Client: The target is a bacterial DUF2442 domain-containing protein.

Target sequence: MIPKVIEIKPLEGYRLWLRFHDGTSGTVDLSAELWGPMFEPLKDKNLFAQATIDPELETVTWPNGADLAPEFLYQQTVQS

Starting nanobody: EVQLVESGGGLVQAGGSLRLSCVASGITVSKSWLAWYRQPPGNERDWVATIRHDSTNYADSVKGRFTVSRDNAKNTLYLQMNSLEPEDTATYYCWDKRNKIWGQGTLVTVSS

The two are predicted to dock like this:
Amino acid sequence: MIPKVIEIKPLEGYRLWLRFHDGTSGTVDLSAELWGPMFEPLKDKNLFAQATIDPELETVTWPNGADLAPEFLYQQTVQS
Amino acid sequence: EVQLVESGGGLVQAGGSLRLSCVASGITVSKSWLAWYRQPPGNERDWVATIRHDSTNYADSVKGRFTVSRDNAKNTLYLQMNSLEPEDTATYYCWDKRNKIWGQGTLVTVSS
Repeated sequence: MIPKVIEIKPLEGYRLWLRFHDGTSGTVDLSAELWGPMFEPLKDKNLFAQATIDPELETVTWPNGADLAPEFLYQQTVQS
Repeated sequence: EVQLVESGGGLVQAGGSLRLSCVASGITVSKSWLAWYRQPPGNERDWVATIRHDSTNYADSVKGRFTVSRDNAKNTLYLQMNSLEPEDTATYYCWDKRNKIWGQGTLVTVSS
């Protein structure tokens, strides 16, 4: 089953609250993920807070084109 | 038309290594959102690894043992599997997230 992100709430401290298609929900801390050309700009808290769901990819995206694998996010949510 | 063709599977003893290949056509691997999944006998397909942008992500069960990489000249995605365990026995699939296309799979059997 490929996870789908259906709801997102950006939180303080580079965290996102997420809900998935199967009702699983939780908070993921992305502070360790903000490196490299695509993700380092997300250290700007104003940009980080603009996270939304891409309706085609069904996962989180940011205005600069950054996105994250829903499988990774799901794993982090389940293991939190 | 997008096609993904996996190869490199086979029988290997526990502790061994294999490299799987996924040759793509109809997409450019360097610009694509690609993942490896595996299906153990009698079970659902489980996520293994994803490569997107300059980032890679791994399922915790394979982290540190498996490495995903690309060869852009050959338009090919690789999965290097080290320190194989019997629990890694599965059919391994390449998956393109944007086009929602699977390859045919390649069987890996790890014997004790």

Consultant: All structures and binding effects discussed here are predicted by computation rather than measured in a laboratory.

Client: Numbering each chain sequentially, what does Y58K+A59L+K97N do to the nanobody?

Consultant: This mutant is predicted to bind much more weakly. In the parent, binder Lys97 in CDR3 lies against target Leu57 and Pro70 and hydrogen-bonds to the Leu57 backbone, while binder Tyr58 and Ala59 sit by target Gln75. Asparagine may be too short to replace lysine, but with three mutations and no reliable pose, the cause is uncertain.

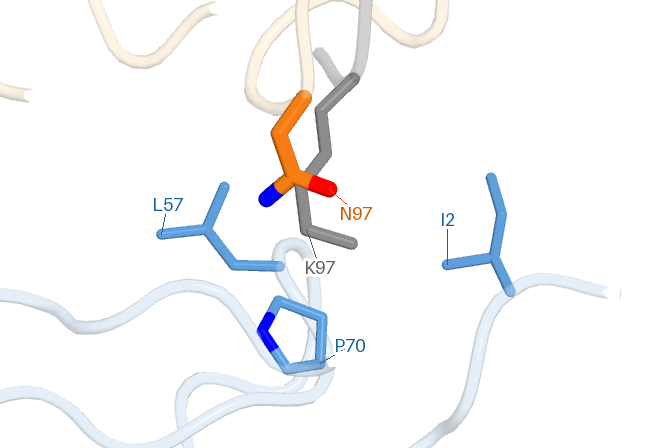
K97N near target Ile2, Leu57 and Pro70, with the old side chain gray, the new one orange and target residues blue. Throughout, dashed lines are the polar contacts of just the one model drawn; the discussion ignores those that don't recur across predictions.

Client: What about W33I, in CDR1?

Consultant: It is also predicted to bind far more weakly. Binder Trp33 spreads across target Leu57, Thr59 and the stretch from Asp67 to Pro70. A small, branched isoleucine probably cannot cover that surface, though the mutant cannot be placed with confidence.

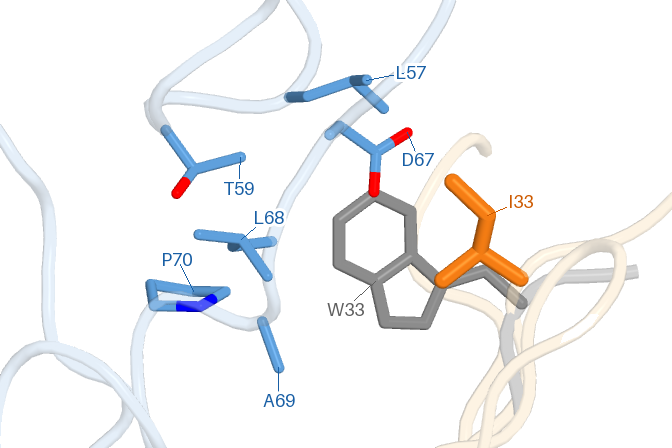
W33I beside target Leu57, Thr59 and Asp67 through Pro70.

Client: And H53G, in CDR2?

Consultant: Predicted binding is essentially unchanged. Binder His53 touches target Met38 and hydrogen-bonds to Asp67 and the Gly65 backbone, whereas glycine makes no lasting contact. Those bonds may barely repay the cost of displacing water. The starting design remains the parent.

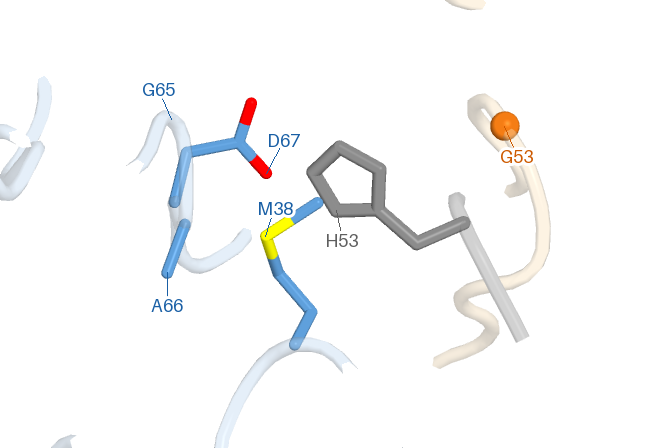
H53G with target Met38, Gly65, Ala66 and Asp67.

Client: How does W33Y+D54G+R98L fare?

Consultant: It is predicted to bind more weakly. Of tryptophan's target partners, binder Tyr33 keeps only Leu57. Binder Leu98 gains packing against target Glu56 and Leu57, and position 54 has no stable contact either way. The reduced coverage at 33 is a plausible cause, but it is not isolated here.

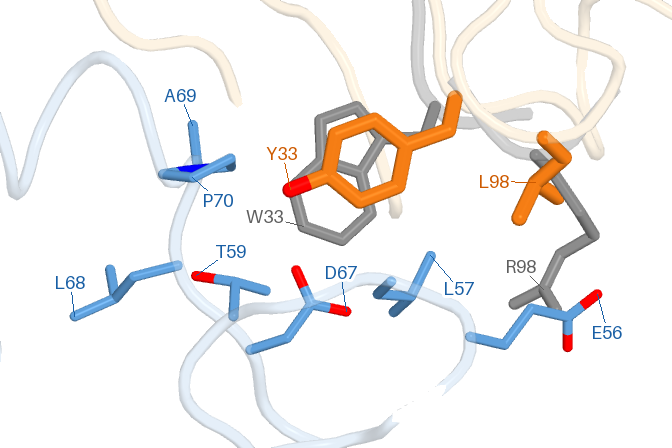
W33Y and R98L near target Glu56, Leu57, Thr59 and Asp67 through Pro70.

Client: What happens with R52P?

Consultant: The mutant is predicted to bind more weakly. Binder Arg52 in CDR2 forms a salt bridge with target Asp67, which proline trades for contact with Leu68. New hydrogen bonds, from binder Thr50 to target Glu71 and from binder Asn57 to the target Ala69 backbone, apparently do not make up for it.

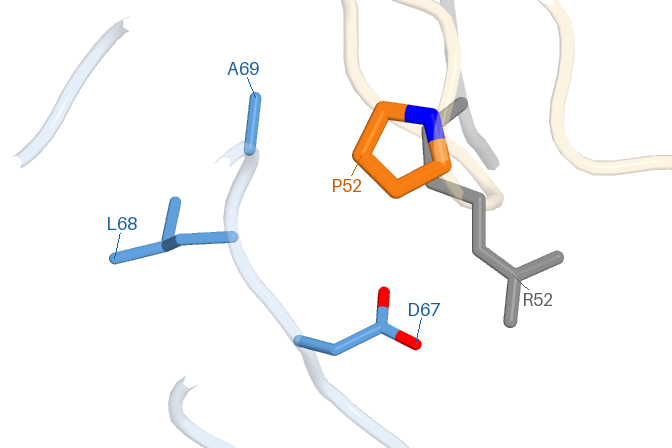
R52P beside target Asp67, Leu68 and Ala69.

Client: And R52W at the same position?

Consultant: That one is predicted to bind much more weakly, with no dependable pose. Tryptophan cannot form the salt bridge to target Asp67, and its rigid bulk may also fit poorly there.

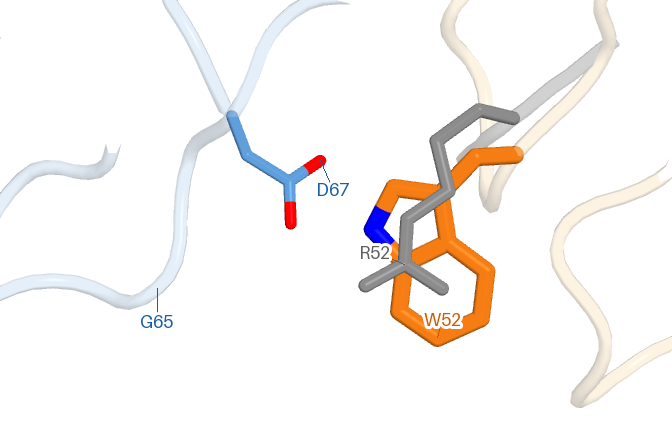
R52W with target Gly65 and Asp67.

Client: What does N57Y do?

Consultant: It is predicted to bind more tightly and becomes the parent. Binder Asn57 in CDR2 touches only target Phe72, while tyrosine also reaches Leu68 and Ala69. The ring probably buries more of this nonpolar patch than the small amide can.

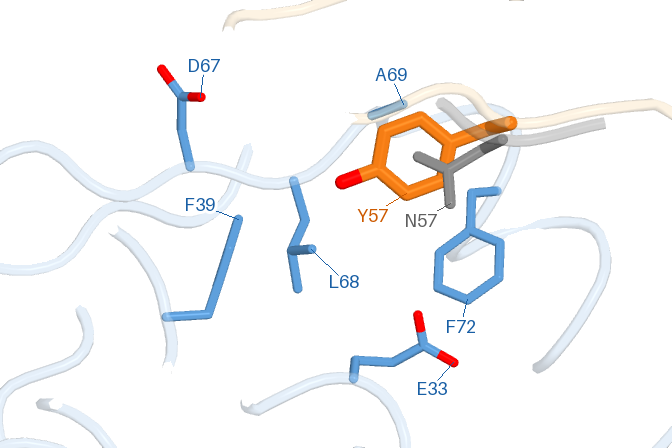
N57Y among target Phe39, Leu68, Ala69 and Phe72.

Client: On that parent, what about S55L?

Consultant: It is predicted to bind about as tightly, so the parent stays. Binder Ser55 in CDR2 only grazes target Phe39, and leucine settles against both Trp35 and Phe39. Extra nonpolar contact alone seems insufficient at this spot.

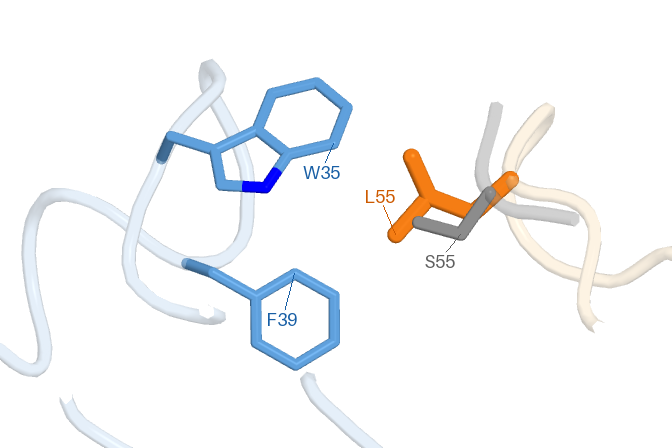
S55L beside target Trp35 and Phe39.

Client: How about Y57I+A59R+K97N?

Consultant: This combination is predicted to bind far more weakly, and its placement is uncertain. It removes the binder's Tyr57 ring from target Leu68, Ala69 and Phe72, puts a long arginine near target Gln75, and shortens the lysine that reaches target Leu57 and Pro70. Both mutants containing K97N fare badly, which casts suspicion on it without separating its effect.

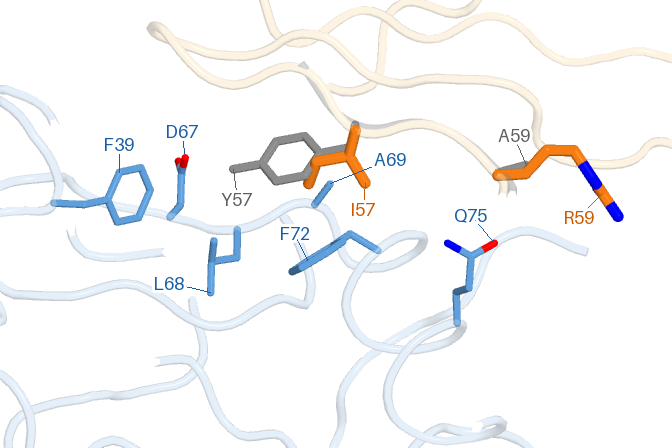
Y57I and A59R, overlaid on the parent's pose, near target Leu68, Ala69, Phe72 and Gln75.

Client: What comes of R52K+Y57N+Y58W?

Consultant: It is predicted to bind more weakly. Binder Lys52 keeps a salt bridge to target Asp67, and binder Trp58 keeps the backbone hydrogen bond to target Gln75. Binder Asn57, however, retreats to target Phe72 alone. Undoing N57Y probably costs something, though the other mutations may contribute.

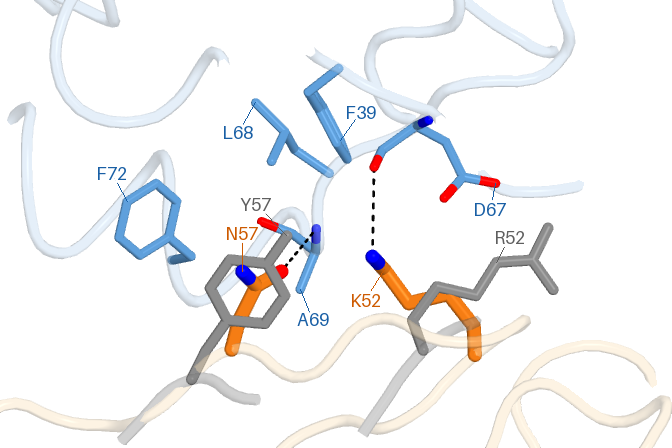
Y57N and R52K with target Asp67, Leu68, Ala69 and Phe72.

Client: What does W33I do with binder Tyr57 present?

Consultant: Again the mutant is predicted to bind much more weakly. Isoleucine reaches only target Leu57, giving up Thr59 and Asp67 through Pro70. Binder His53 also loses target Met38, and binder Lys97 loses target Pro70, suggesting that the smaller side chain unsettles its neighbors.

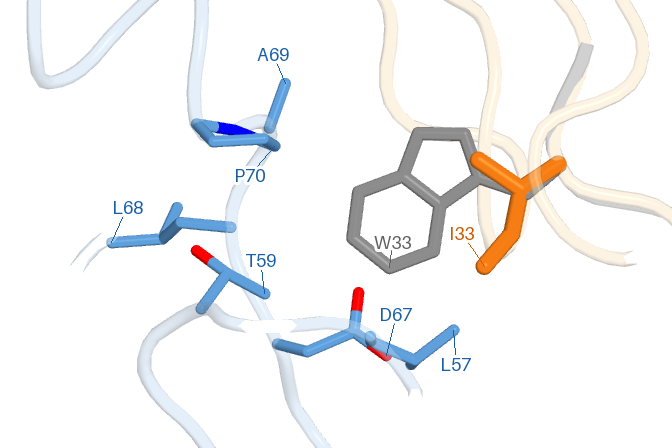
W33I near target Leu57, Thr59 and Asp67 through Pro70.

Client: And S55K?

Consultant: This mutant is predicted to bind more tightly and is the new parent. Binder Lys55 lies along target Trp35 and Phe39, forms a salt bridge with target Glu33 and hydrogen-bonds to its backbone. Leucine reaches the same rings without benefit, so the charged tip probably makes the difference. Nearby, binder His53 gains a hydrogen bond to the target Gly65 backbone, while binder Tyr57 loses target Ala69.

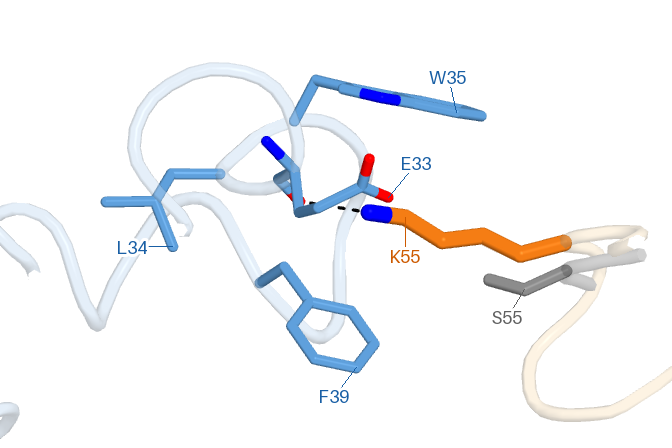
S55K with target Glu33, Leu34, Trp35 and Phe39.

Client: What about W33R+H53F+K97R?

Consultant: It is predicted to bind more tightly, and all three mutations carry forward. Binder Arg33 covers less than tryptophan but still touches target Leu57 and adds a salt bridge to Asp67, which isoleucine and tyrosine cannot offer. Binder Phe53 gives up histidine's hydrogen bonds and rests against target Met38, Phe39, Ala66 and Asp67.

Binder Arg97 stays on target Leu57 and Pro70, hydrogen-bonds to the Pro3 backbone and forms salt bridges with Glu58 and Glu71. Better charge pairing with this acidic surface is a reasonable explanation, but no single mutation can take the credit.

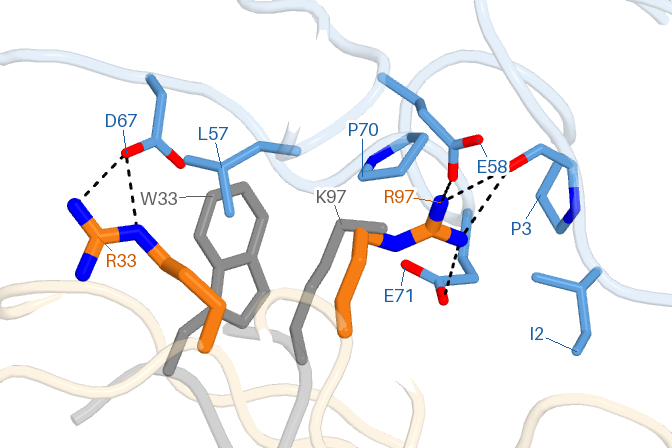
K97R and W33R among target Pro3, Leu57, Glu58, Asp67, Pro70 and Glu71.

Client: How does W95M compare with that parent?

Consultant: Predicted binding is about the same, and the mutation is not kept. Binder Trp95 in CDR3 touches target Ile2, while methionine finds no consistent partner. Binder Tyr37 and Trp102 also cover that isoleucine, which may explain the tolerance.

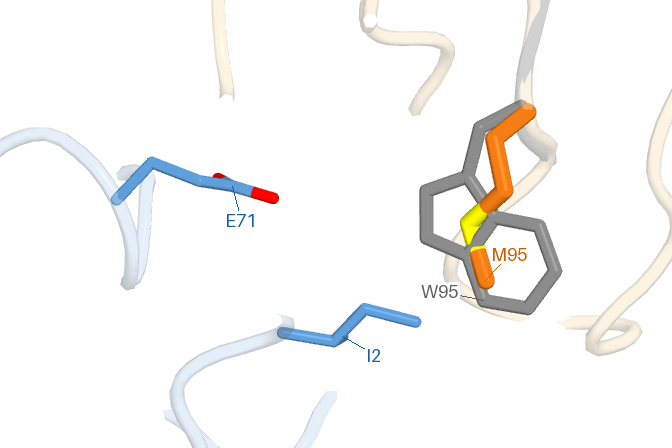
W95M near target Ile2 and Glu71.

Client: What is the effect of K100F?

Consultant: The mutant is predicted to bind much more weakly. Binder Lys100 in CDR3 forms a salt bridge with target Glu58 and hydrogen-bonds to the Glu56 backbone. Phenylalanine instead leans on target Ile2 and Leu57, and binder Arg97 loses its own bridge to Glu58. Nonpolar packing seems a poor substitute for pairing that carboxylate.

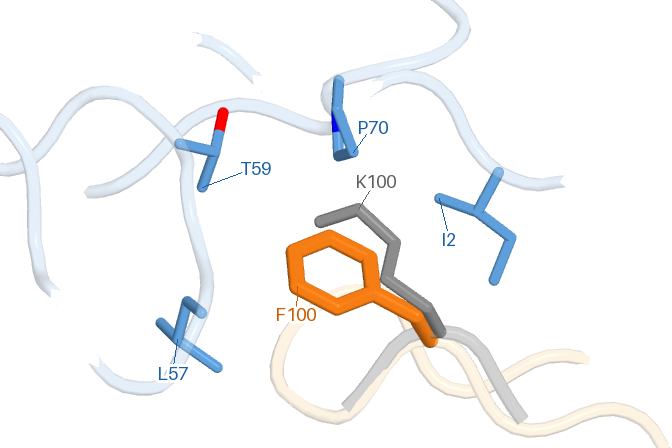
K100F, with the parent overlaid on the mutant's pose, near target Ile2, Leu57, Thr59 and Pro70.

Client: And V29I+F53G+R97Q?

Consultant: It is predicted to bind far more weakly, with no trustworthy pose. Binder Val29 in CDR1 has no regular target contact to lose. Glycine at 53 removes the ring lying on target Met38 and Phe39, and neutral glutamine at 97 cannot form salt bridges with target Glu58 and Glu71. The earlier tolerance of glycine points toward R97Q, but that involves a different parent, so the inference is tentative.

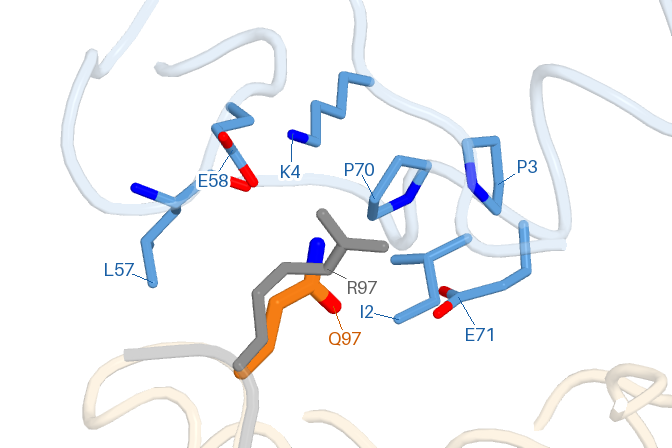
R97Q, overlaid on the parent's pose, near target Pro3, Leu57, Glu58, Pro70 and Glu71.

Client: What does R52K do by itself?

Consultant: It is predicted to bind much more weakly, despite keeping the charge. In this parent, binder Arg52 pairs with target Asp67, hydrogen-bonds to the Leu68 backbone and touches Ala69. Lysine keeps the salt bridge, but bonds to the Asp67 backbone and lies against Asp67 and Leu68 instead. Binder Phe53 also loses target Asp67, and binder Arg97 loses target Glu58. Arginine's flat, branched tip may hold an arrangement that the wider interface depends on.

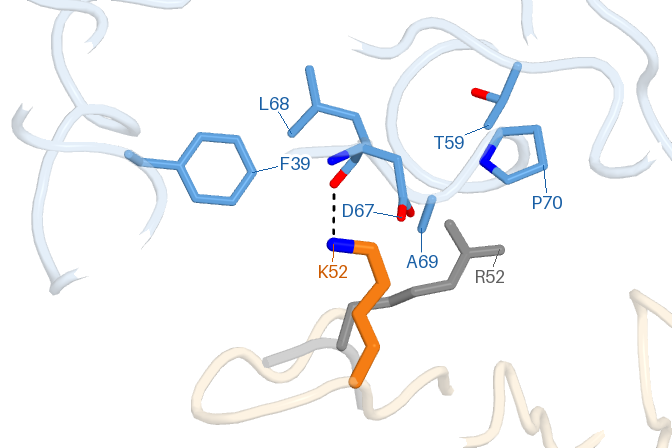
R52K beside target Asp67, Leu68 and Ala69.

Client: How does R33L+R52L+Y58F fare?

Consultant: This mutant is predicted to bind far more weakly. The salt bridges to target Asp67 disappear: binder Leu52 merely rests against it, and binder Leu33 only brushes target Leu68 and Pro70. Binder residues 58 and 60 also lose hydrogen bonding to target Gln75. Replacing the aspartate's charged partners with hydrocarbon is probably costly, though the mutations are not separated.

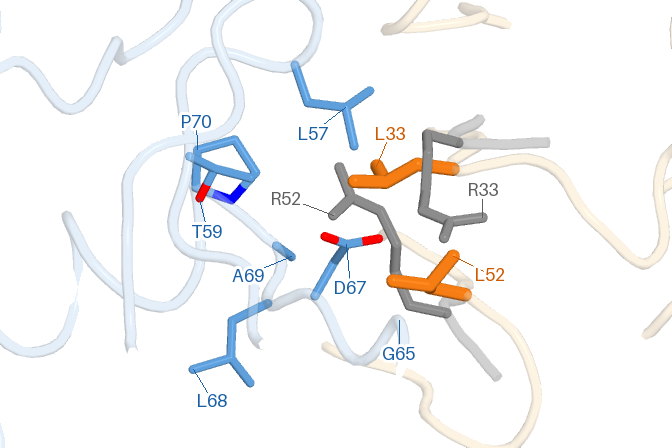
R52L and R33L near target Leu57, Asp67, Leu68 and Pro70.

Client: Which design is best overall?

Consultant: The one carrying W33R+H53F+S55K+N57Y+K97R. It is predicted to bind much more tightly than the starting nanobody, with a confidently modelled interface.

Final sequence: EVQLVESGGGLVQAGGSLRLSCVASGITVSKSRLAWYRQPPGNERDWVATIRFDKTYYADSVKGRFTVSRDNAKNTLYLQMNSLEPEDTATYYCWDRRNKIWGQGTLVTVSS

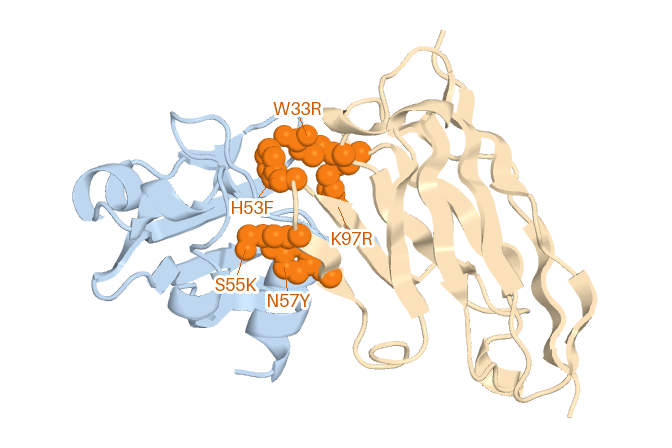
The whole final complex, with the target pale blue, the binder pale orange and side chains that differ from the start as orange spheres.

Client: What does this target want from a binder?

Consultant: The predictions favor long, positively charged side chains that reach its acidic residues. Binder Arg33 and Arg52 pair with target Asp67, binder Lys55 with target Glu33, binder Arg97 with target Glu58 and Glu71, and binder Lys100 with target Glu58. Single mutations support the choices at 52, 55 and 100, while Arg33, Phe53 and Arg97 are supported as a group.

Aromatic rings suit the nonpolar patches, with binder Tyr57 on target Phe72 and binder Phe53 on target Met38 and Phe39. The framework contributes too, with Tyr37, Trp47 and Asp60 along the target helix bearing Glu71 and Gln75, though no mutant tests them.

The predictions disfavor replacing binder Arg52, even with lysine, putting isoleucine at 33, or swapping Lys100 for phenylalanine. Neutral amides at 97 also look unfavorable, but appear only in combinations. Position 95 tolerates methionine, and leucine at 55 adds contact without predicted gain. Wherever the target presents a carboxylate at this interface, the predictions generally favor keeping a well-placed positive partner.